Interviewer: Which surface of the target does the binder cover?

Designer: The target is leucine-rich repeat-containing protein 59 from Percomorphaceae. The binder's second and third helices cover a row of strands rich in aspartate, along with the neighbouring loops.

Interviewer: The target sequence is MSKNSKVLNLKDKISGNEVDLSLCNLTEVPVRELALFPKATVVDLSCNNITSLPPEFCTLTHLVKVDLSKNQLTCLPDDLGNLVNLQHLDLYNNKLTELPVSFSQLRSLKWLDLKDNPLEPGLAKAAGDCLDEKQCKQCASKVLQHMRAIQDEVDRAREKRLLREKGECQEIFSFELGNCFRESLGSGPGDHM

The binder starts as GLREVRARLRAIREEVQAAGRSGEPLSAARRQELVRQIDSVLDAFVRDFPAAPPGEFTEAELADIEALAETLKIYRKLLRHNDPRYAEVEFRPR

Here is the predicted structure of the unmutated complex.
Amino acid sequence: MSKNSKVLNLKDKISGNEVDLSLCNLTEVPVRELALFPKATVVDLSCNNITSLPPEFCTLTHLVKVDLSKNQLTCLPDDLGNLVNLQHLDLYNNKLTELPVSFSQLRSLKWLDLKDNPLEPGLAKAAGDCLDEKQCKQCASKVLQHMRAIQDEVDRAREKRLLREKGECQEIFSFELGNCFRESLGSGPGDHM
Amino acid sequence: GLREVRARLRAIREEVQAAGRSGEPLSAARRQELVRQIDSVLDAFVRDFPAAPPGEFTEAELADIEALAETLKIYRKLLRHNDPRYAEVEFRPR
């Protein structure tokens, strides 16, 4: 019966625009319950045992400040960039190695803490030490820049693949046109290959 | 157990409060050490608080332990980011 008491107590955790769900021994984020309170734009989920965020977390577009520090997160959902109002994200002391490419879409993000995560070296360098407010603001700026570079690499790889596929289609079309031209003009050499 | 956790929560709270009363700013290294101690005891709190044997603690004692953990959660945030309010924060976070 204790399973429901964590979920049923959400109203007791709300004060104004803030929800305090810290120190609640949560393993999952109560996304459906949080969605019922869109005026609660500041959510504290710190100091729990959360291992992942469900994709539905990305539908909570009203969120402005989120504290997920001191959890067990190994990854963030692919559509995290949908949180376009998110200004403040605390991910201190998790198990993250990388961020989703969509992170570059967090256009309102002004504050980030990624300290004490096993980040890949390039991301770790961008994130810095986060020892004060200035460094956390720098972390947001530099990590967004880093993730934009990764997004650009993804976009270039996709464009290169599409150009290769277009070249294959043009080869087929040229072959068909060459056959048609040869038939129309007799025995003259058309395209080979 | 939870008795040890309670003692550790109190000891860390007193250490942060004493540092605040000294008036000297804490170094980044000292703040990081205190945060590490807080993170460690909050791990133990999360593990041990829901597992407390029935009858070992009164409801008032359990509420006090929760209040200690909430106080340290506040200190943790202030210390992590060098917010000087760690010297001014009351131990009753609500």
């Amino acid at each position: 019966m204790s399973k429901n008491s964590k979920v049923l107590n959400l109203k007791d955790k709300i004060s104004g625009n803030e929800v305090d769900l810290s120190l609640c021994n949560l393993t999952e984020v109560p996304v459906r319950e949080l969605a019922l309170f869109p005026k609660a734009t500041v959510v504290d989920l710190s100091c729990n045992n959360i291992t992942s965020l469900p994709p539905e977390f990305c539908t909570l577009t009203h969120l402005v400040k989120v504290d997920l520090s001191k959890n067990q997160l190994t990854c963030l959902p692919d559509d995290l960039g949908n949180l376009v109002n998110l200004q403040h994200l605390d991910l201190y002391n998790n198990k993250l190695t990388e961020l989703p490419v969509s992170f570059s879409q967090l256009r309102s993000l002004k504050w980030l803490d990624l300290k004490d995560n096993p980040l890949e070296p390039g991301l770790a360098k961008a994130a810095g030490d986060c020892l004060d407010e200035k460094q956390c603001k720098q972390c947001a700026s530099k990590v967004l820049q880093h993730m934009r570079a990764i997004q650009d690499e993804v976009d270039r790889a996709r464009e290169k693949r599409l150009l290769r596929e277009k070249g294959e289609c043009q080869e087929i079309f040229s072959f068909e046109l060459g056959n048609c031209f040869r038939e129309s003009l007799g025995s003259g050499p058309g395209d080979h290959m | 157990g939870l008795r040890e956790v309670r003692a550790r929560l109190r000891a860390i709270r007193e250490e942060v409060q004493a540092a605040g009363r000294s008036g000297e700013p804490l170094s980044a290294a000292r703040r990081q050490e205190l945060v590490r101690q807080i993170d460690s005891v909050l791990d133990a709190f999360v593990r041990d608080f829901p597992a407390a044997p029935p009858g070992e603690f009164t409801e008032a004692e359990l509420a006090d332990i929760e209040a200690l953990a909430e106080t340290l959660k506040i200190y943790r945030k202030l210390l992590r980011h060098n917010d000087p309010r760690y010297a001014e924060v009351e131990f009753r976070p609500r």

What kind of evidence do we have?

Designer: All the structures and changes in binding are computed, and none is measured.

Interviewer: The first trial is E70L, in helix 3. What does that replace?

Designer: The binder's Glu70, which sits near the like charge of the target's Asp20. The modelled interaction is essentially unchanged. Leucine only grazes the target's Asp20, Ser22 and Leu23, so removing the charge seems insufficient by itself.

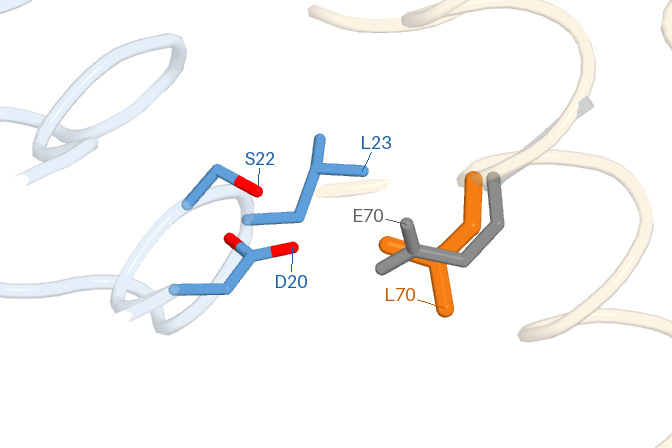
E70L beside the target's Asp20, Ser22 and Leu23, with the old side chain gray, the new one orange and target residues blue. Dashes in these pictures mark polar contacts in a single prediction; the text counts only contacts that most of the models share.

Interviewer: And E70H, replacing the same glutamate near the target's Asp20?

Designer: This variant is predicted to bind better and becomes the incumbent. Histidine rests against the target's Leu23. Since leucine also removes the charge, the ring's fit probably makes the difference.

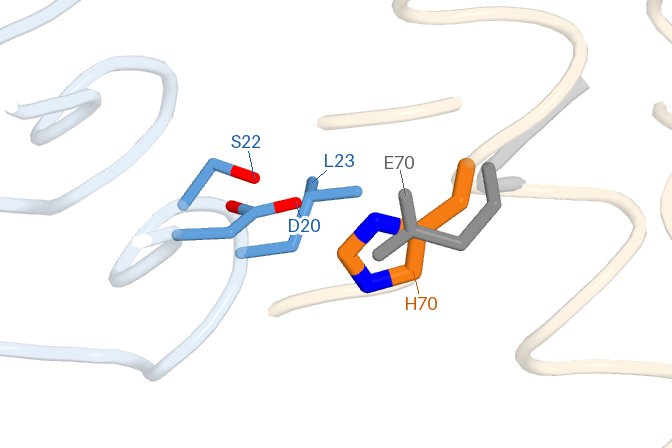
E70H with the target's Asp20, Ser22 and Leu23.

Interviewer: What about D39F with R76K?

Designer: The binder's Asp39, in helix 2, lies against the target's Lys70 and shares a backbone hydrogen bond with it. Its Arg76, in helix 3, hydrogen-bonds to the target's Ser69 and touches Lys70 and Tyr92. The modelled interaction gets far weaker, and the binder cannot be placed reliably. A bulky ring may suit that polar spot poorly, but either mutation could be responsible.

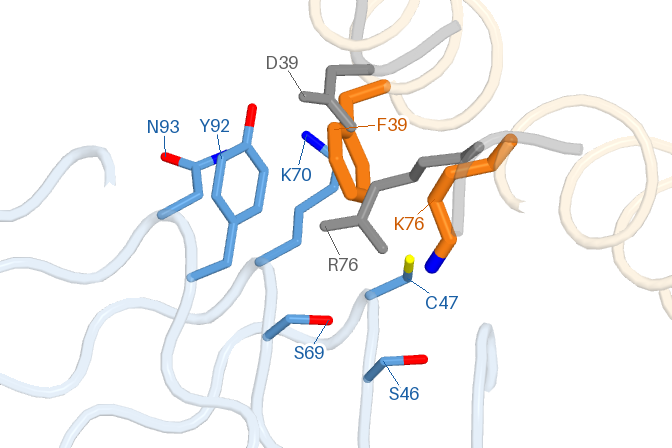
D39F and R76K, overlaid on the earlier pose, with the target's Ser69, Lys70 and Tyr92 among the residues drawn.

Interviewer: What does R80E do?

Designer: The binder's Arg80, in helix 3, forms salt bridges with the target's Asp90 and Asp113 and leans on Tyr92. The variant is predicted to bind worse. Glutamate keeps the tyrosine contact and pairs with the target's Lys115, but brings negative charge to both aspartates. Trading attraction for repulsion probably outweighs the new pairing.

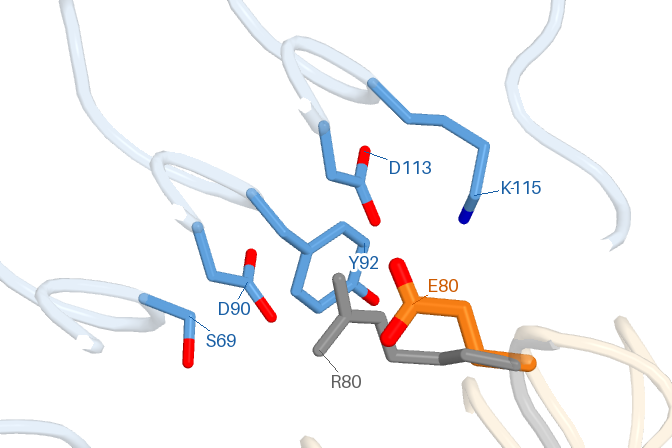
R80E near the target's Asp90, Tyr92, Asp113 and Lys115.

Interviewer: How about L42I, in helix 2?

Designer: The binder's Leu42 touches the target's Leu23. Predicted binding stays about level. Isoleucine meets the target's Cys47 and Lys70 instead, while the binder's Val46 loses the target's Leu23 and Asn25. The gains and losses may cancel, and leucine stays.

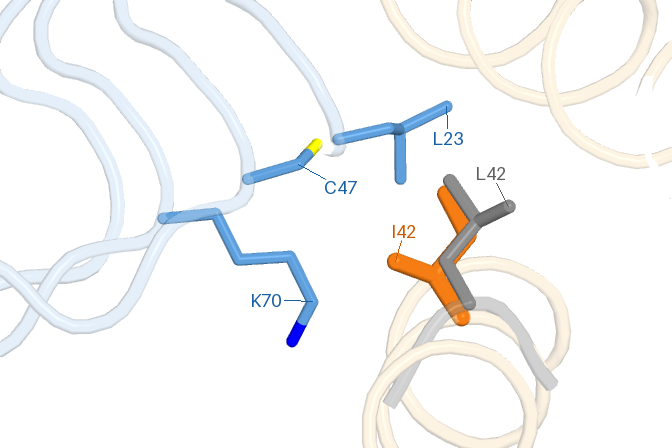
L42I with the target's Leu23, Cys47 and Lys70.

Interviewer: And V35I together with F45S?

Designer: Both are in helix 2, where Val35 brushes the target's Tyr92 and Phe45 rests on its Leu23. The modelled interaction gets weaker. Isoleucine still only brushes the tyrosine, serine makes no lasting contact, and the binder's Arg31 loses its hydrogen bond to the backbone of the target's Leu131. Uncovering a hydrophobic patch is a plausible cause, though the pair isn't separated.

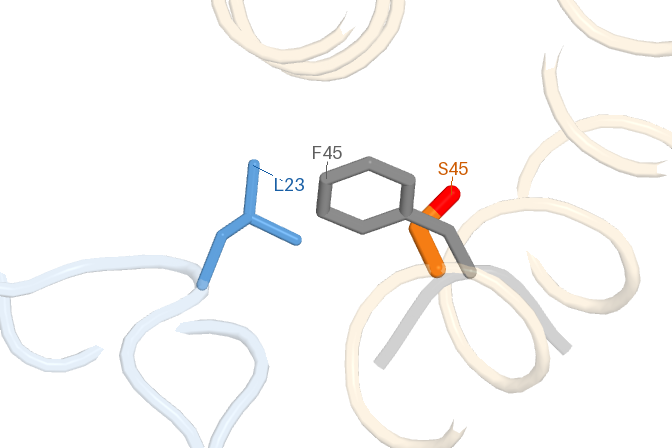
F45S beside the target's Leu23.

Interviewer: What happens with R80Y?

Designer: It replaces the arginine bridging the target's Asp90 and Asp113, and the design is predicted to bind worse. Tyrosine hydrogen-bonds to the target's Asp113 and the backbone of Cys130, and helix 2 contacts rearrange. Neutral hydrogen bonds apparently cannot stand in for the salt bridges.

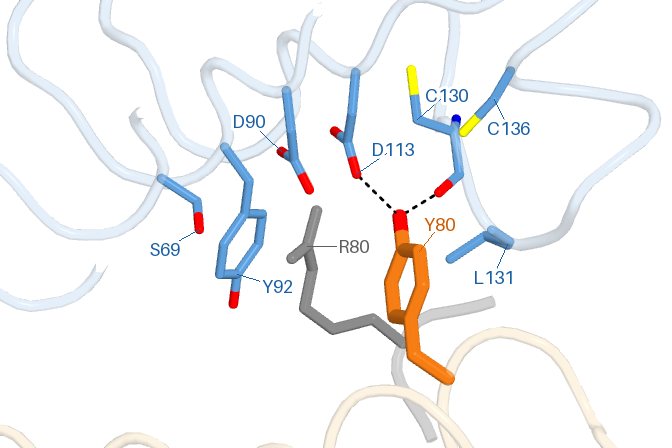
R80Y among target residues including Asp90, Tyr92, Asp113 and Cys130.

Interviewer: What about R6W, in helix 1?

Designer: The binder's Arg6 has no consistent contact with the target. Predicted binding hardly moves. Tryptophan makes none either, presumably because the position is too far from the interface.

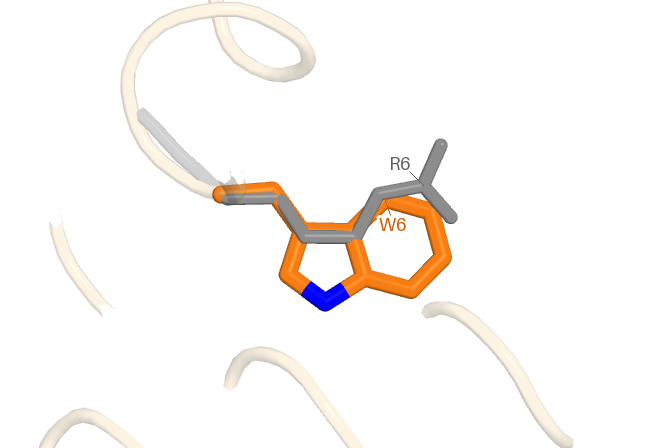
R6W, with no target residue close enough to draw.

Interviewer: And V5T with Y75M?

Designer: Neither Val5 in helix 1 nor Tyr75 in helix 3 steadily touches the target. The modelled interaction gets stronger, and both mutations join the incumbent. The new side chains also stay off the target, although the binder's Ala28 now meets the target's Leu131. The helices may settle differently, but the contacts don't really explain the gain, and neither mutation can take sole credit.

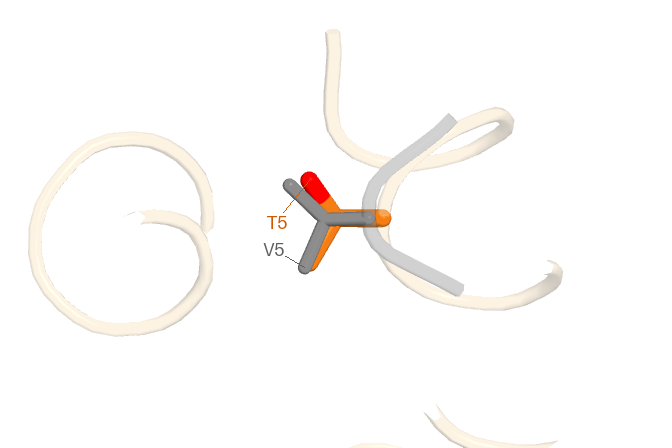
V5T, with no target residue near enough to show.

Interviewer: How do L42Y and F45R fare together?

Designer: The binder's Leu42 and Phe45 both lie against the target's Leu23. With the pair replaced, it is predicted to bind worse. Tyrosine reaches the target's Leu23, Cys47 and Lys70, while arginine touches Leu23 and hydrogen-bonds to its backbone. However, the binder's Asp39 loses its backbone hydrogen bond with the target's Lys70, and its Val46 leaves Leu23 and Asn25. The new side chains may gain contacts by displacing their neighbours.

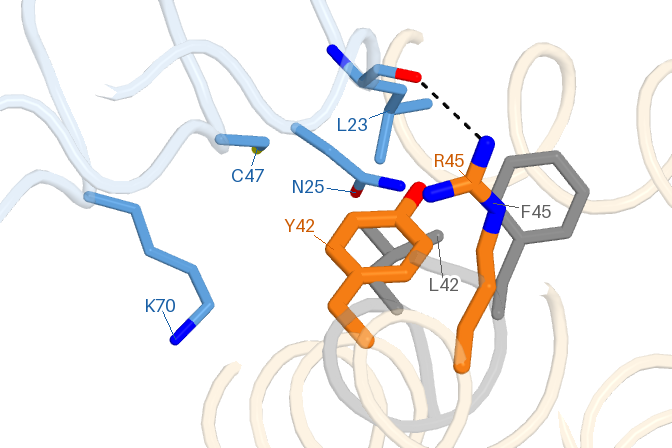
L42Y and F45R with the target's Leu23, Asn25, Cys47 and Lys70.

Interviewer: What does V16A change?

Designer: It shortens a helix 1 valine that has no regular target contact. The modelled interaction is much the same. Alanine also stays clear of the target, so the interface probably feels little difference, and valine remains.

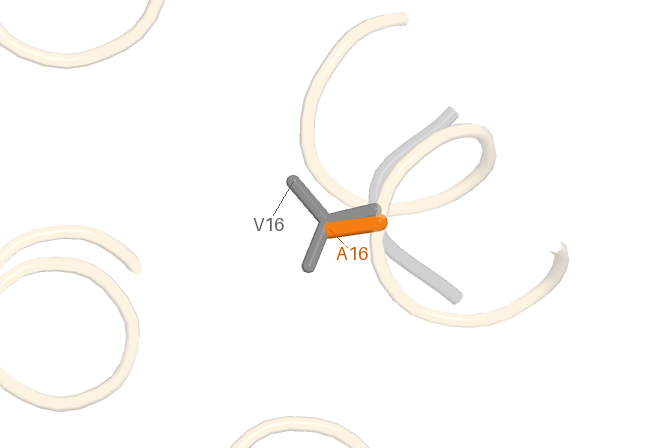
V16A, with no target residue within drawing range.

Interviewer: And R76L?

Designer: In the incumbent, Arg76 hydrogen-bonds to the target's Ser69. The variant is predicted to bind better, so leucine is carried forward. It nestles against the target's Lys70. The binder's Asp39 now forms a salt bridge with that lysine and leans on the target's Tyr92, though it also nears the like-charged Asp116. The binder's Ala28 and Leu42 lose the target's Leu131 and Leu23, respectively. Removing a positive charge beside the lysine may favor its pairing with aspartate, while leucine suits its hydrocarbon stem.

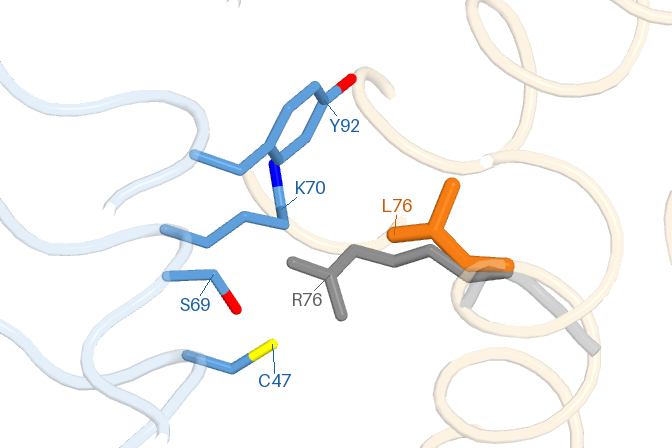
R76L with the target's Cys47, Ser69, Lys70 and Tyr92.

Interviewer: What about L42E with R80V?

Designer: The binder's Leu42 now touches the target's Lys70, and its Arg80 still bridges the target's Asp90 and Asp113. This variant is predicted to bind far worse, with no dependable placement on the target. Valine cannot form those salt bridges, and glutamate puts charge at a hydrophobic position, so both may contribute.

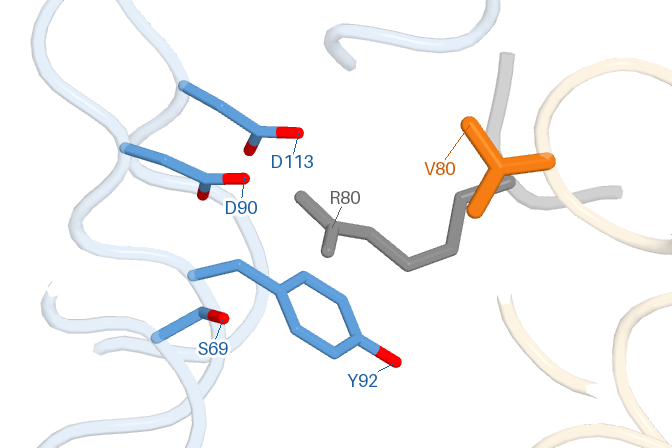
R80V, overlaid on the earlier pose, with the target's Ser69, Asp90, Tyr92 and Asp113.

Interviewer: And D39E with R80A?

Designer: The binder's Asp39 bonds with the target's Lys70 and Tyr92, while its Arg80 holds the same aspartates. The modelled interaction gets weaker. Glutamate keeps the hydrogen bonds but loses the salt bridge to the lysine. Alanine touches the target's Tyr92 and gains a backbone hydrogen bond with Lys115, but pairs with neither aspartate. Lost charge pairing is the likely cost, though I can't divide it between the mutations.

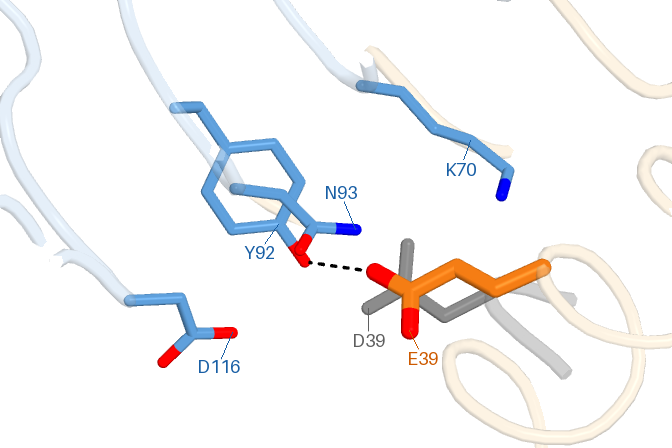
D39E with the target's Lys70, Tyr92, Asn93 and Asp116.

Interviewer: What happens with R80M alone?

Designer: The arginine it replaces contacts the target's Asp90, Asp113 and Tyr92. The design is predicted to bind worse. Methionine preserves the tyrosine contact without the salt bridges, and the binder's Lys77 adds a hydrogen bond to the target's Ser46. That suggests a long side chain isn't enough here without positive charge.

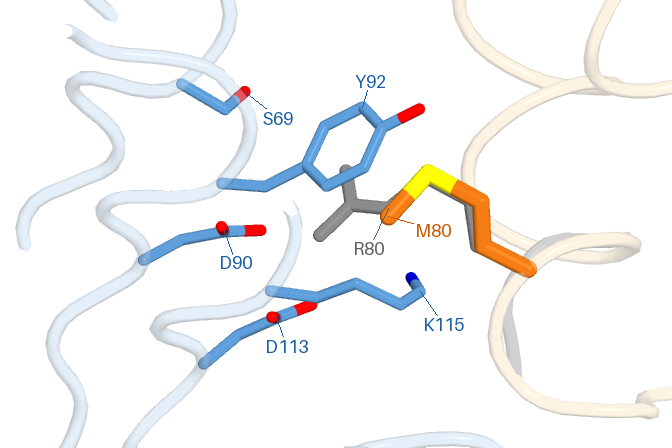
R80M near the target's Asp90, Tyr92 and Asp113.

Interviewer: And K77Q, in helix 3?

Designer: The binder's Lys77 forms salt bridges with the target's Asp44 and Asp67. Predicted binding shows no clear change, so lysine stays. Glutamine hydrogen-bonds to the target's Asp67, which may be enough while the binder's Lys73 also pairs with Asp44.

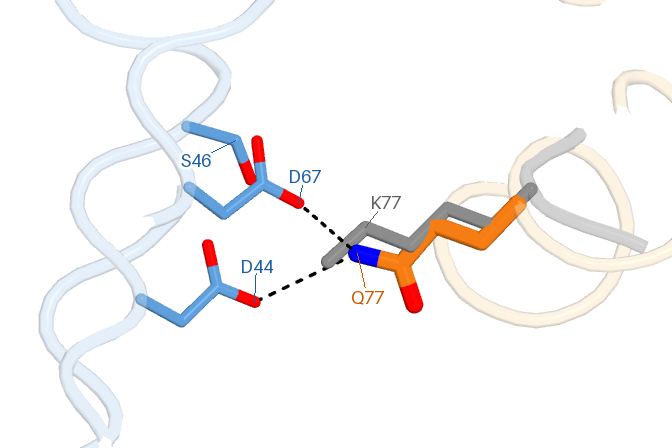
K77Q with the target's Asp44, Ser46 and Asp67.

Interviewer: Which design comes out best overall?

Designer: The one carrying V5T, E70H, Y75M and R76L. It is predicted to bind far better than the start, with a confidently modelled interface. Its sequence is GLRETRARLRAIREEVQAAGRSGEPLSAARRQELVRQIDSVLDAFVRDFPAAPPGEFTEAELADIEALAHTLKIMLKLLRHNDPRYAEVEFRPR

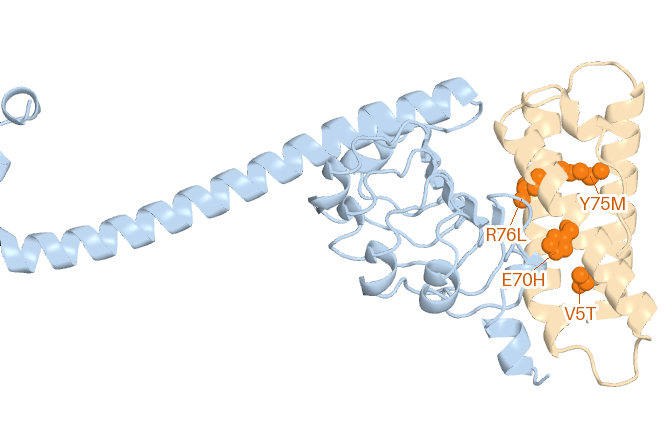
The final complex, with the target pale blue, the binder pale orange and side chains that differ from the start as orange spheres.

Interviewer: So what does this target want from a binder?

Designer: The predictions favor a helix 3 that offers positive and polar side chains to the target's aspartates. The clearest case is the binder's Arg80, facing the target's Asp90 and Asp113. Its Lys77 can give way to glutamine. Its Lys73 pairs with the target's Asp20 and Asp44, and its His81 meets Trp111, Asp113 and Asp132, though neither binder position is varied.

Around the target's Lys70, the predictions favor leucine over arginine at binder position 76, with the binder's Asp39 and Asp43 supplying negative charge. Along the target's Leu23 and Cys47, they favor the binder's His70 and hydrophobic Phe45 and Val46, with leucine or isoleucine at 42. Thr5 and Met75 help as a pair, for unclear reasons.

They argue against acidic or neutral replacements for Arg80 and, less firmly because those mutations come in pairs, against replacing Asp39 or putting polar side chains at binder positions 42 and 45.